# An antibody Fv against a Sulfurospirillum thiamine-binding domain protein

The target is a thiamine-binding protein domain-containing protein from Sulfurospirillum, possibly a single domain of it.

Target sequence: MSVLMEFSMFPLEGEGSISADVARIVEMVHKSGYSYKLTPMSTVVETPTMSEALKLVEEAYALLEACGRVYACLKFDIRANREDGMHQKIESVQNKLDCLITI

Starting antibody Fv: VH: EVQLQQSGTVLARPGTSVKMSCKASGYDFIDYTMHWVKQRPGQGLEWIGSIDPYRGTTNYKQKFKGKAKLTAVTSASTAYMEVNSLTNEDSAVYYCTRGFFEGDIAYWGQGTLVTVSA VL: DIQMTQTTSSLSASLGDRVTIGCRASQDIRKAANWYQQKPDGAVRLLIYYADRLRSGVPSRFSGSGSGTHFSLTISNLEQEDIGTYFCHQDFKTTDTFGSGTKLEIK

Computed backbone of the complex, before any changes:
């Protein structure tokens, strides 16, 4: 099982620093040891199970728990018998194109 | 440019304390966790603990709980470590390092040499 | 309490050699392993992070591999400047641990 999750989460209210809060979420994902990639808009993480992906979301919210309002976007691509889905998706698109793409 | 400037060499007597500093520049100090690492002469690197200057929270390796104290002053972009009850085992070089973010990591200070002698 | 074990404490190799240094974690740390080089003058730099990512500015003759509990650092085409001690490191979750180090000498 491969759960490819793209998520972003940040406070909309509170007296803290948005950049520091987001930095702590990214640090948590980094220290999770899961395959991940940071993008300008979000963090992409691949986990073996949905439970593990949702655990990361729960841990991210715990870092923002003191904030009055939190906004989050979560997207999932879930596929049985997939490994390295983060790179397989890019490769599948590349194999259908007549040109090299920038990744 | 990210720089971590540590305080100078300390000569200390057994049973006393030492407080050393690590002044950060070139980035927003509260965005990153600061770590401290010990190295005795001829030995390997040993993680002491970390401090989150935004939340003020600390993590310590078990053997350093009660031995080392990590603090930070955000207005001065400076992290501090105090090592108490000094013994010969505390003679080492102590490094501050900036924690990882966005895949570009491992900014190390130049180290602070602490020598404990009777 | 995650231990990082480097069973080889020293290596001696010739210029141009391919050298592999191993490290074993006491539990599954997924890809949360890093490699550091300490030069003889004491300077420490990060070479490899997240098990297999090369840090910007580090020569491409360095590479890392592994996940879970087994990790390795490979230096291809060994150069004189590669003399030093190599440490594996884990930053899985809340605490960090370094391996004991592998000293590389060039004969």
């Amino acid at each position: 099982m491969s759960v490819l999750m793209e998520f972003s989460m940040f406070p909309l209210e509170g007296e803290g620093s948005i950049s520091a809060d987001v930095a702590r979420i990214v640090e948590m994902v980094h220290k999770s040891g899961y395959s991940y990639k940071l993008t300008p808009m979000s963090t992409v993480v691949e986990t073996p199970t949905m439970s593990e992906a949702l655990k990361l979301v729960e841990e991210a919210y715990a870092l923002l728990e003191a904030c009055g309002r939190v906004y989050a976007c979560l997207k999932f691509d879930i596929r049985a018998n997939r490994e390295d889905g983060m790179h397989q998706k890019i490769e599948s698109v590349q194999n259908k194109l007549d040109c090299l793409i920038t990744i | 440019e990210v720089q971590l400037q540590q305080s100078g060499t300390v000569l200390a007597r057994p049973g006393t304390s030492v407080k050393m500093s690590c002044k950060a520049s070139g980035y927003d100090f509260i965005d990153y966790t600061m770590h401290w690492v010990k190295q005795r002469p001829g030995q390997g690197l040993e993680w002491i603990g970390s401090i989150d200057p935004y939340r003020g929270t600390t993590n310590y390796k078990q053997k350093f709980k009660g031995k080392a104290k990590l603090t930070a002053v955000t207005s001065a972009s400076t992290a501090y470590m105090e090592v108490n009850s000094l013994t010969n085992e505390d003679s080492a070089v102590y490094y501050c390092t900036r924690g990882f973010f966005e895949g570009d990591i491992a900014y190390w200070g130049q180290g602070t040499l602490v020598t404990v002698s009777a | 309490d995650i231990q990082m074990t480097q069973t080889t404490s020293s290596l001696s190799a010739s210029l141009g050699d391919r050298v592999t240094i191993g490290c074993r974690a006491s539990q599954d740390i997924r890809k949360a392993a890093n490699w550091y080089q300490q030069k003889p003058d004491g300077a420490v730099r990060l070479l490899i992070y997240y098990a297999d990512r090369l840090r910007s500015g580090v020569p491409s003759r360095f590479s890392g591999s592994g996940s879970g509990t087994h990790f390795s650092l490979t230096i291809s085409n060994l150069e004189q400047e590669d003399i030093g001690t190599y440490f594996c490191h884990q930053d899985f979750k809340t605490t960090d641990t370094f391996g004991s180090g592998t000293k590389l000498e060039i004969k």

Residues marked VH or VL belong to the binder, and all others to the target. Numbering runs sequentially along each chain and follows no antibody scheme.

The site centres on a target helix running from Ser19 to Ser32, the Gly33–Ser35 loop and the strand that follows. VH covers the start and middle of the helix, including Arg24 and Glu27, while VL meets its far end and the loop. All structures and binding outcomes here are computed predictions, not measurements. The starting design serves as the current lead until a variant outranks it.

## VL at the helix end and loop, with VH partners

Step 1 is VL Tyr50Ile, in CDR-L2. The tyrosine lies against His30 and the Gly33–Tyr36 stretch, hydrogen bonding to the backbone of Gly33 and Tyr34. With this edit, the binder may well bind less avidly in the model, so the lead stays. The variant cannot be placed reliably on the target. A short, β-branched side chain perhaps lacks the reach this surface needs.

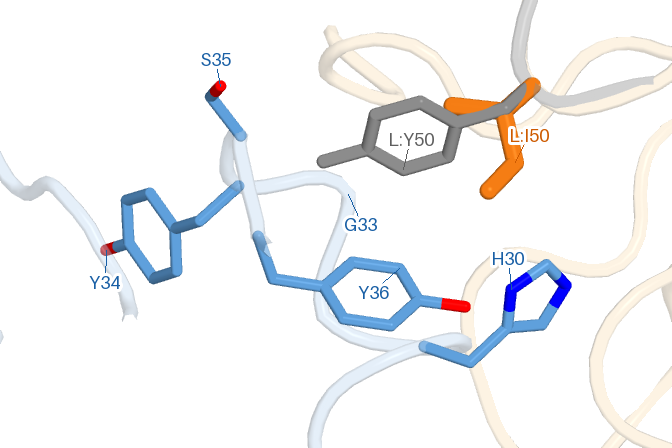
VL Tyr50Ile, overlaid on the earlier pose beside His30 and Gly33–Tyr36, with the old side chain gray, the new one orange and target residues blue. Throughout, dashed lines are the polar contacts of just the one model drawn; some don't hold up in repeat predictions, and the text doesn't count them.

Step 2 is VH Asp31Phe/VL Asp91Tyr. VH Asp31 hydrogen bonds to Ser19 and the Ala20 backbone, and VL Asp91 to His30. Seemingly, the variant's predicted affinity is higher, and it becomes the current lead with both edits. VH Phe31 rests on Ser19 and keeps the main-chain bond to Arg24, while VL Tyr91 packs against His30 and Lys31. Added nonpolar contact may outweigh the lost hydrogen bonds, though this step cannot divide the credit.

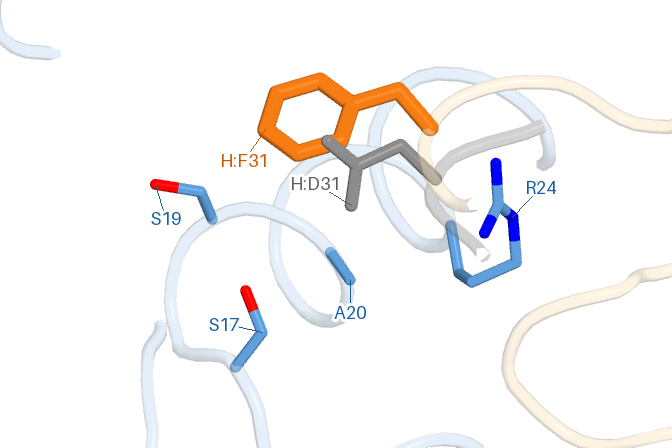
VH Asp31Phe near Ser17, Ser19, Ala20 and Arg24.

Step 3 is VL Arg53Tyr/VL Phe92Asn. The arginine only grazes Ser35 and His87, and the phenylalanine covers Ser32. Our model suggests that the pair greatly hinders recognition of the target. VL Tyr53 makes little contact, and VL Asn92 hydrogen bonds to the backbone of Lys31 and Ser32. Nearby, VL Arg30 loses its Tyr34 hydrogen bond and Glu52 salt bridge. Those losses, along with the missing ring, may account for the drop.

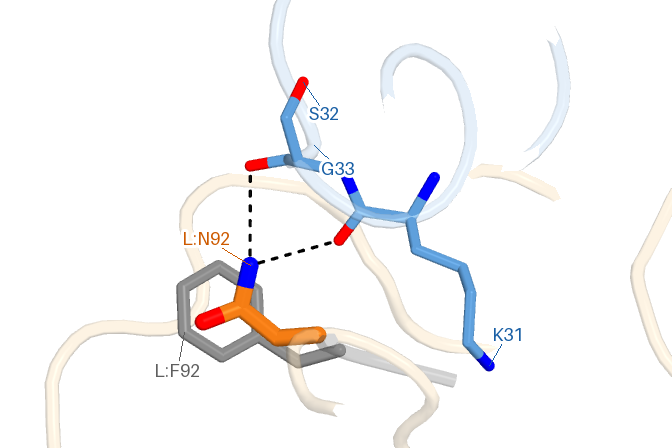
VL Phe92Asn near Lys31, Ser32 and Gly33.

Step 4 is VH Phe100Pro/VL Tyr91Asp. In the current lead, the backbone of VH Phe100 hydrogen bonds to His30, and VL Tyr91 packs on His30 and Lys31. The modelled binder may well hold the target less avidly. VH Pro100 has no lasting contact, and VL Asp91 exchanges packing for a hydrogen bond to His30. Proline has no backbone NH and aspartate has no ring, so either could be responsible.

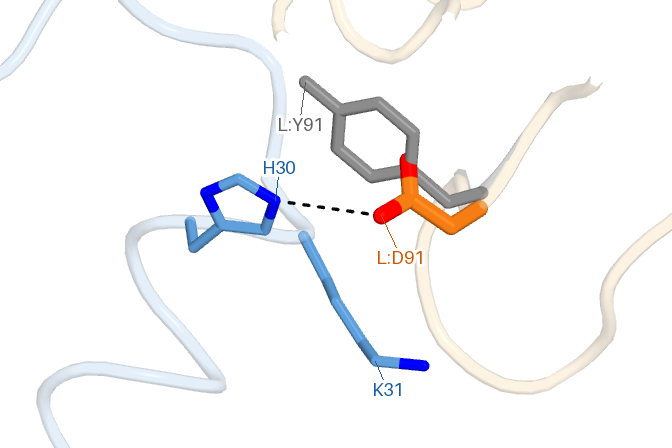
VL Tyr91Asp beside His30 and Lys31.

## The helix face and its flanks

Step 5 is VH Thr33His/VL Lys31Trp. The threonine hydrogen bonds to Glu27, while the lysine just brushes Gly33. The variant's computed affinity appears far lower than the current lead's. VH His33 keeps the Glu27 bond and adds packing, and VL Trp31 makes a main-chain bond with Gly33. Both side chains are bulkier, but the contacts do not explain the loss.

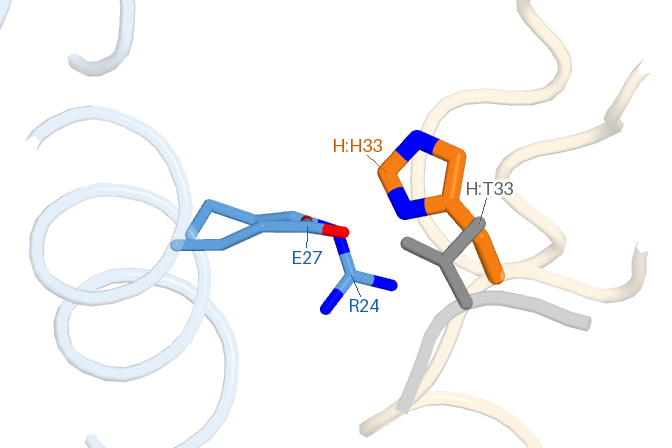
VH Thr33His beside Arg24 and Glu27.

Step 6 is VH Phe31Asn/VH Tyr54Gln. The phenylalanine rests on Ser19. The tyrosine lies across Gly16, Ala20 and Asp21, hydrogen bonding to Asp21 and the Ser17 backbone. Our model suggests that these edits hinder recognition. VH Asn31 bonds to Ser19 and the Ala20 backbone, and VH Gln54 keeps the tyrosine's hydrogen bonds but packs only on Gly16. Shedding both rings at once may cost too much packing, although neither edit can be blamed alone.

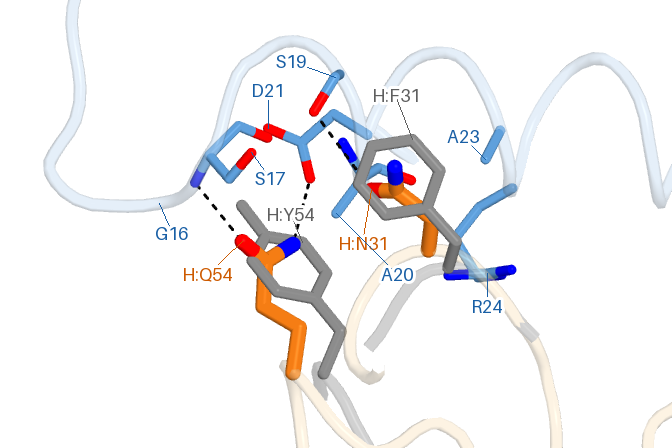
VH Tyr54Gln and VH Phe31Asn among Gly16, Ser17, Ser19, Ala20, Asp21 and Arg24.

Step 7 is VL Tyr91Asp alone, replacing the ring that sits on His30 and Lys31. With it, the binder may well bind far less avidly, according to the prediction. The pose shifts, the aspartate scarcely reaches Lys31, and VH Phe101 comes off Val26 and Glu27. Since VH Phe31 is still present, the result points to VL Tyr91 as an important part of the gain in step 2, probably by steadying the Fv on the helix end.

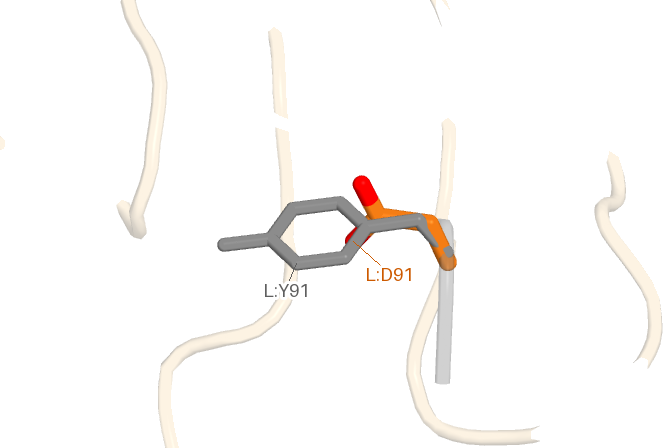
VL Tyr91Asp, with the earlier binder overlaid on the new pose and no target residue near enough to draw.

Step 8 is VH Tyr32Trp/VH Asp104Asn. The tyrosine has only glancing contact with Arg24, and the aspartate, in CDR-H3, hydrogen bonds to His30. Seemingly, predicted affinity is lower than the current lead's. VH Trp32 gets no better hold on Arg24, VH Asn104 loses His30, and VH Phe101 no longer packs on Glu27. Removing the carboxylate may loosen CDR-H3, with the larger ring offering nothing in return.

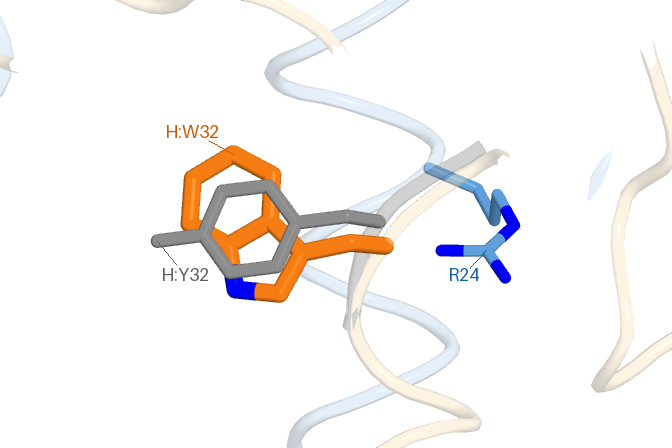
VH Tyr32Trp beside Arg24.

Step 9 is VH Asp52Trp/VH Gly103Phe. The aspartate, in CDR-H2, packs on Arg24 and forms a salt bridge with it, while the glycine has no regular target contact. Our model suggests that the pair severely hinders recognition, and it yields no dependable pose. Tryptophan cannot balance the arginine's charge, and a ring in place of glycine could also distort CDR-H3.

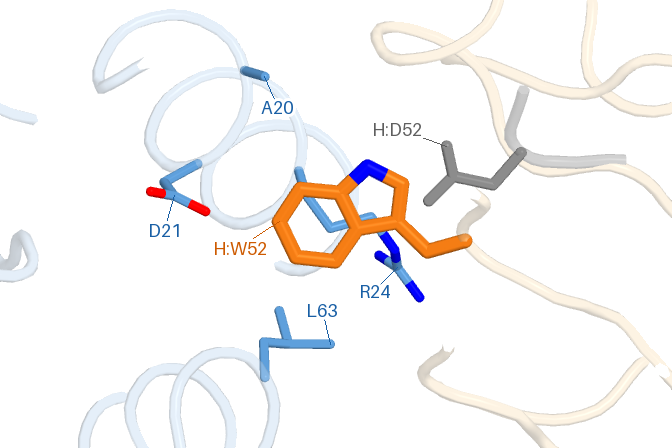
VH Asp52Trp near Ala20, Asp21, Arg24 and Leu63.

Step 10 is VH Thr33Ser/VL Arg30Lys. The threonine bonds to Glu27. The arginine packs on Gly33 and Tyr34, hydrogen bonds to Tyr34 and the Ser32 backbone, and pairs with Glu52. With these conservative edits, the binder is predicted to bind less avidly. VH Ser33 retains the Glu27 bond, but VL Lys30 keeps only the packing, and VH Tyr54 lets go of Asp21. Lysine probably cannot reproduce the spread of bonds made by a guanidinium group, though the serine may also contribute.

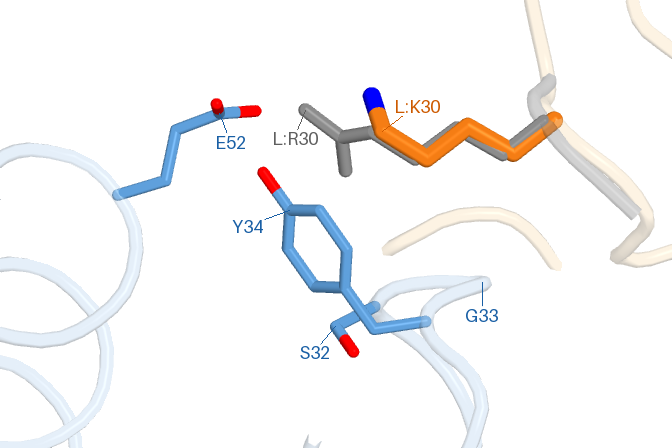
VL Arg30Lys near Ser32, Gly33, Tyr34 and Glu52.

## Around Arg24 and the start of the helix

Step 11 is VH Tyr54Val, replacing the tyrosine that spans Gly16, Ser17, Ala20 and Asp21. Seemingly, the computed affinity is about the same, and the current lead is retained. The valine hardly reaches Ala20, while VH Arg55 now packs on Arg24. That contact may compensate, or the tyrosine may contribute less than its extensive contacts imply. This also cautions against blaming step 6 on VH position 54 alone.

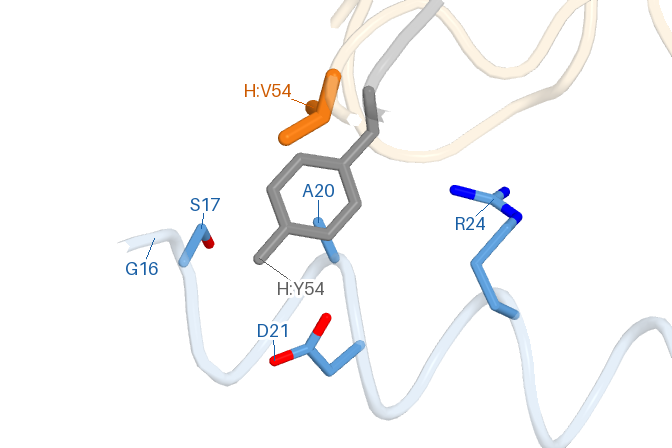
VH Tyr54Val near Gly16, Ser17, Ala20, Asp21 and Arg24.

Step 12 is VH Phe31Asp/VL Tyr91Phe. The outgoing rings rest on Ser19 and on His30 and Lys31, respectively. Our model suggests that the pair enhances recognition, and both edits pass into the new lead. VH Asp31, the starting residue, again bonds to the Ala20 backbone. VL Phe91 preserves the packing on His30 and Lys31, and VL Tyr50 trades contact with Ser35 for His30. The hydroxyl at VL 91 thus looks dispensable, but which edit supplies the gain is unresolved.

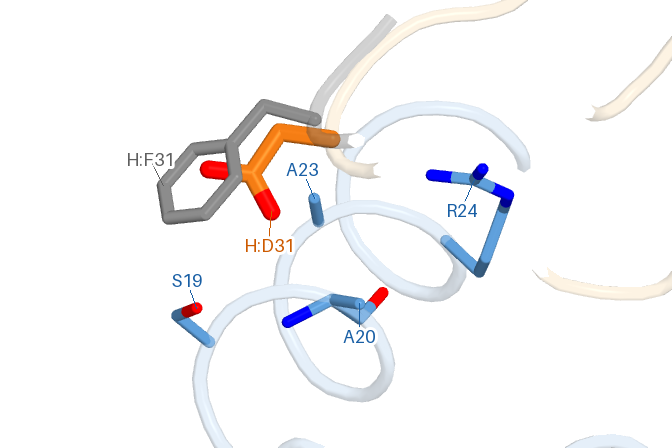
VH Phe31Asp near Ser19, Ala20, Ala23 and Arg24.

Step 13 is VH Asp52Asn, which keeps the shape of Arg24's salt-bridge partner but removes its charge. The binder may well bind far less avidly in the model. The asparagine has no persistent target contact. The backbones of VH Ile30 and VH Asp31 also lose their bonds to Arg24, and VH Tyr54 loses its bond to Asp21. The carboxylate probably holds Arg24 where CDR-H1 can engage it.

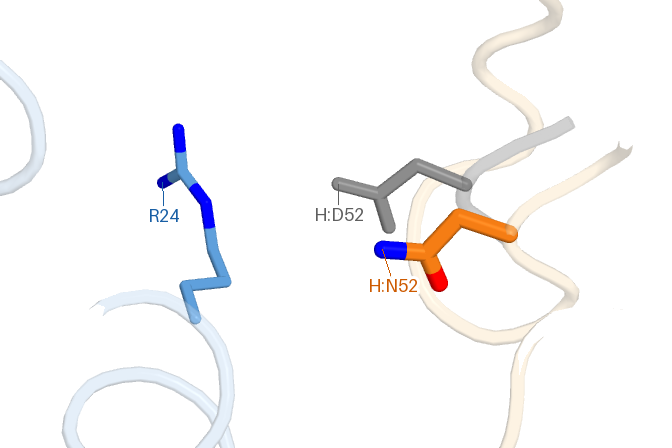
VH Asp52Asn beside Arg24.

Step 14 is VH Tyr32Phe/VH Asp52Asn, changing a marginal neighbour of Arg24 together with its salt-bridge partner. Predicted affinity appears far below the current lead's. VH Phe32 makes no steady contact, VH Asn52 only skims Arg24, and the same surrounding hydrogen bonds disappear. The missing charge seems sufficient to explain this, and the phenylalanine does not rescue it.

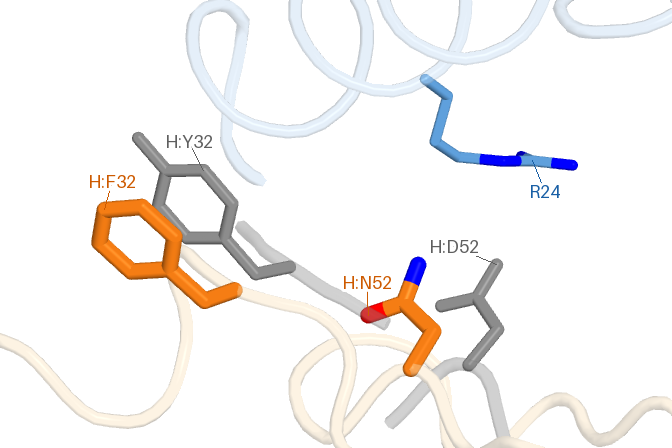
VH Asp52Asn and VH Tyr32Phe around Arg24.

## The strand and the neighbouring helix turns

Step 15 is VL Tyr50Met. In the current lead, the tyrosine packs on His30, Gly33, Tyr34 and Tyr36, and bonds to the backbone of His30, Gly33 and Tyr34. Our model suggests that methionine enhances recognition, and this variant becomes the lead. VL Met50 lies against Ser35 and Tyr36, while VH Glu102 now packs on Tyr36 and Lys37 and bonds to the Leu38 backbone. The slimmer side chain may let CDR-H3 settle against the strand while keeping a reach that isoleucine lacks, although isoleucine was tried in a different background.

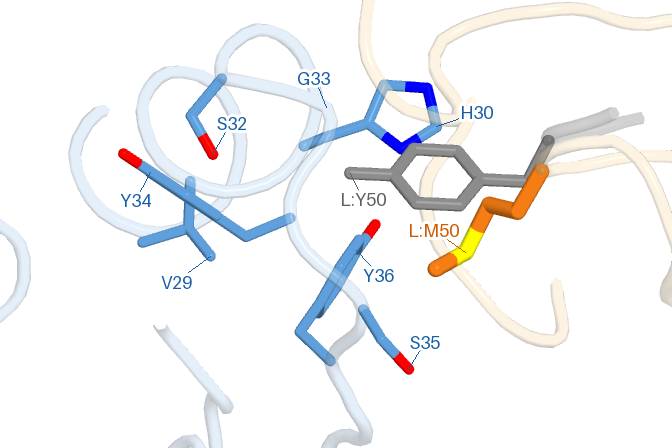
VL Tyr50Met beside Val29, His30 and Ser32–Tyr36.

Step 16 is VL Phe91Asp, restoring the starting residue where the ring covers His30 and Lys31. With it, the binder is expected to bind far less avidly. The aspartate hydrogen bonds to His30, but VH Phe100 loses its backbone bond to that residue and VH Phe101 leaves Ala23. Even relief of a like-charge approach between VL Arg53 and Lys37 does not offset this. As in step 7, aromatic packing seems worth more here than a polar contact.

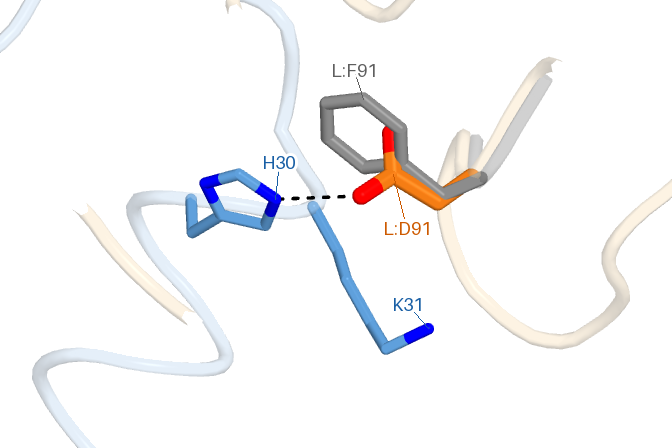
VL Phe91Asp beside His30 and Lys31.

Step 17 is VH Thr33His alone, replacing the threonine that bonds to Glu27. Seemingly, the modelled affinity is lower than the current lead's. Histidine keeps that bond and packs on Glu27, and VH Phe100 and VL Met50 gain packing on His30. However, VH Phe101 loses Glu27, and the backbone bonds from VH Phe100 to His30 and from VH Glu102 to Tyr36 vanish. The larger ring may nudge CDR-H3 out of place, which could also be part of the loss in step 5.

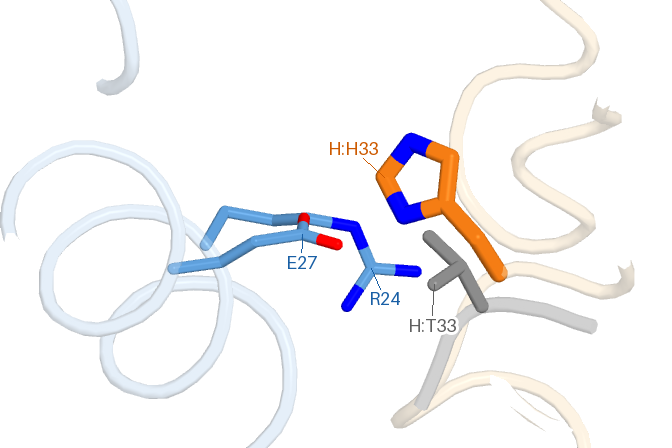
VH Thr33His next to Arg24 and Glu27.

## What the target wants

The best design overall is the lead from step 15. It differs from the start by VL Tyr50Met/VL Asp91Phe, has a confidently modelled interface, and is predicted to bind far better than the starting Fv.

Final Fv: VH: EVQLQQSGTVLARPGTSVKMSCKASGYDFIDYTMHWVKQRPGQGLEWIGSIDPYRGTTNYKQKFKGKAKLTAVTSASTAYMEVNSLTNEDSAVYYCTRGFFEGDIAYWGQGTLVTVSA VL: DIQMTQTTSSLSASLGDRVTIGCRASQDIRKAANWYQQKPDGAVRLLIYMADRLRSGVPSRFSGSGSGTHFSLTISNLEQEDIGTYFCHQFFKTTDTFGSGTKLEIK

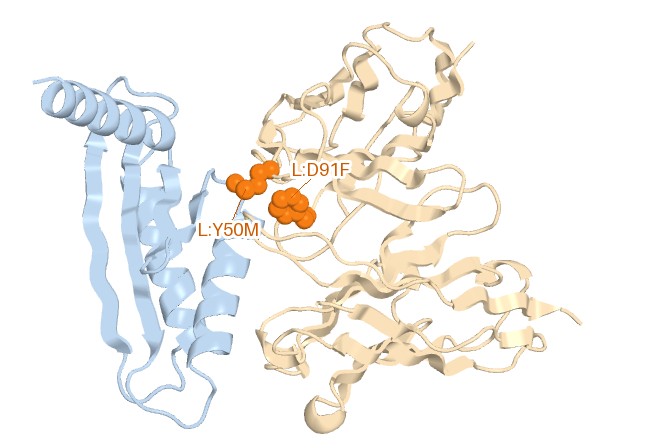
The whole final complex, with the target pale blue, the binder pale orange and side chains that differ from the start as orange spheres.

The predictions most clearly favor a carboxylate at VH 52 to pair with Arg24, and an aromatic ring at VL 91 to cover His30 and Lys31. At VL 50 they favor long, flexible methionine, with VH Glu102 reaching the Tyr36–Leu38 strand alongside it. Facing Glu27, they prefer the small hydroxyl-bearing VH Thr33 to histidine.

Evidence from paired edits more tentatively supports keeping VL Arg30 at the Ser32–Tyr34 turn, VL Phe92 over Ser32, and the native CDR-H3, whose VH Phe101 lies along Ala23, Val26 and Glu27. VH 54 tolerates valine, and VH 31 needs no ring.

The changes to avoid, by these predictions, are neutralizing VH 52, putting aspartate at VL 91 or isoleucine at VL 50, and adding bulk at VH 33. An extra contact at the edited position is a poor guide when neighbouring loops lose theirs.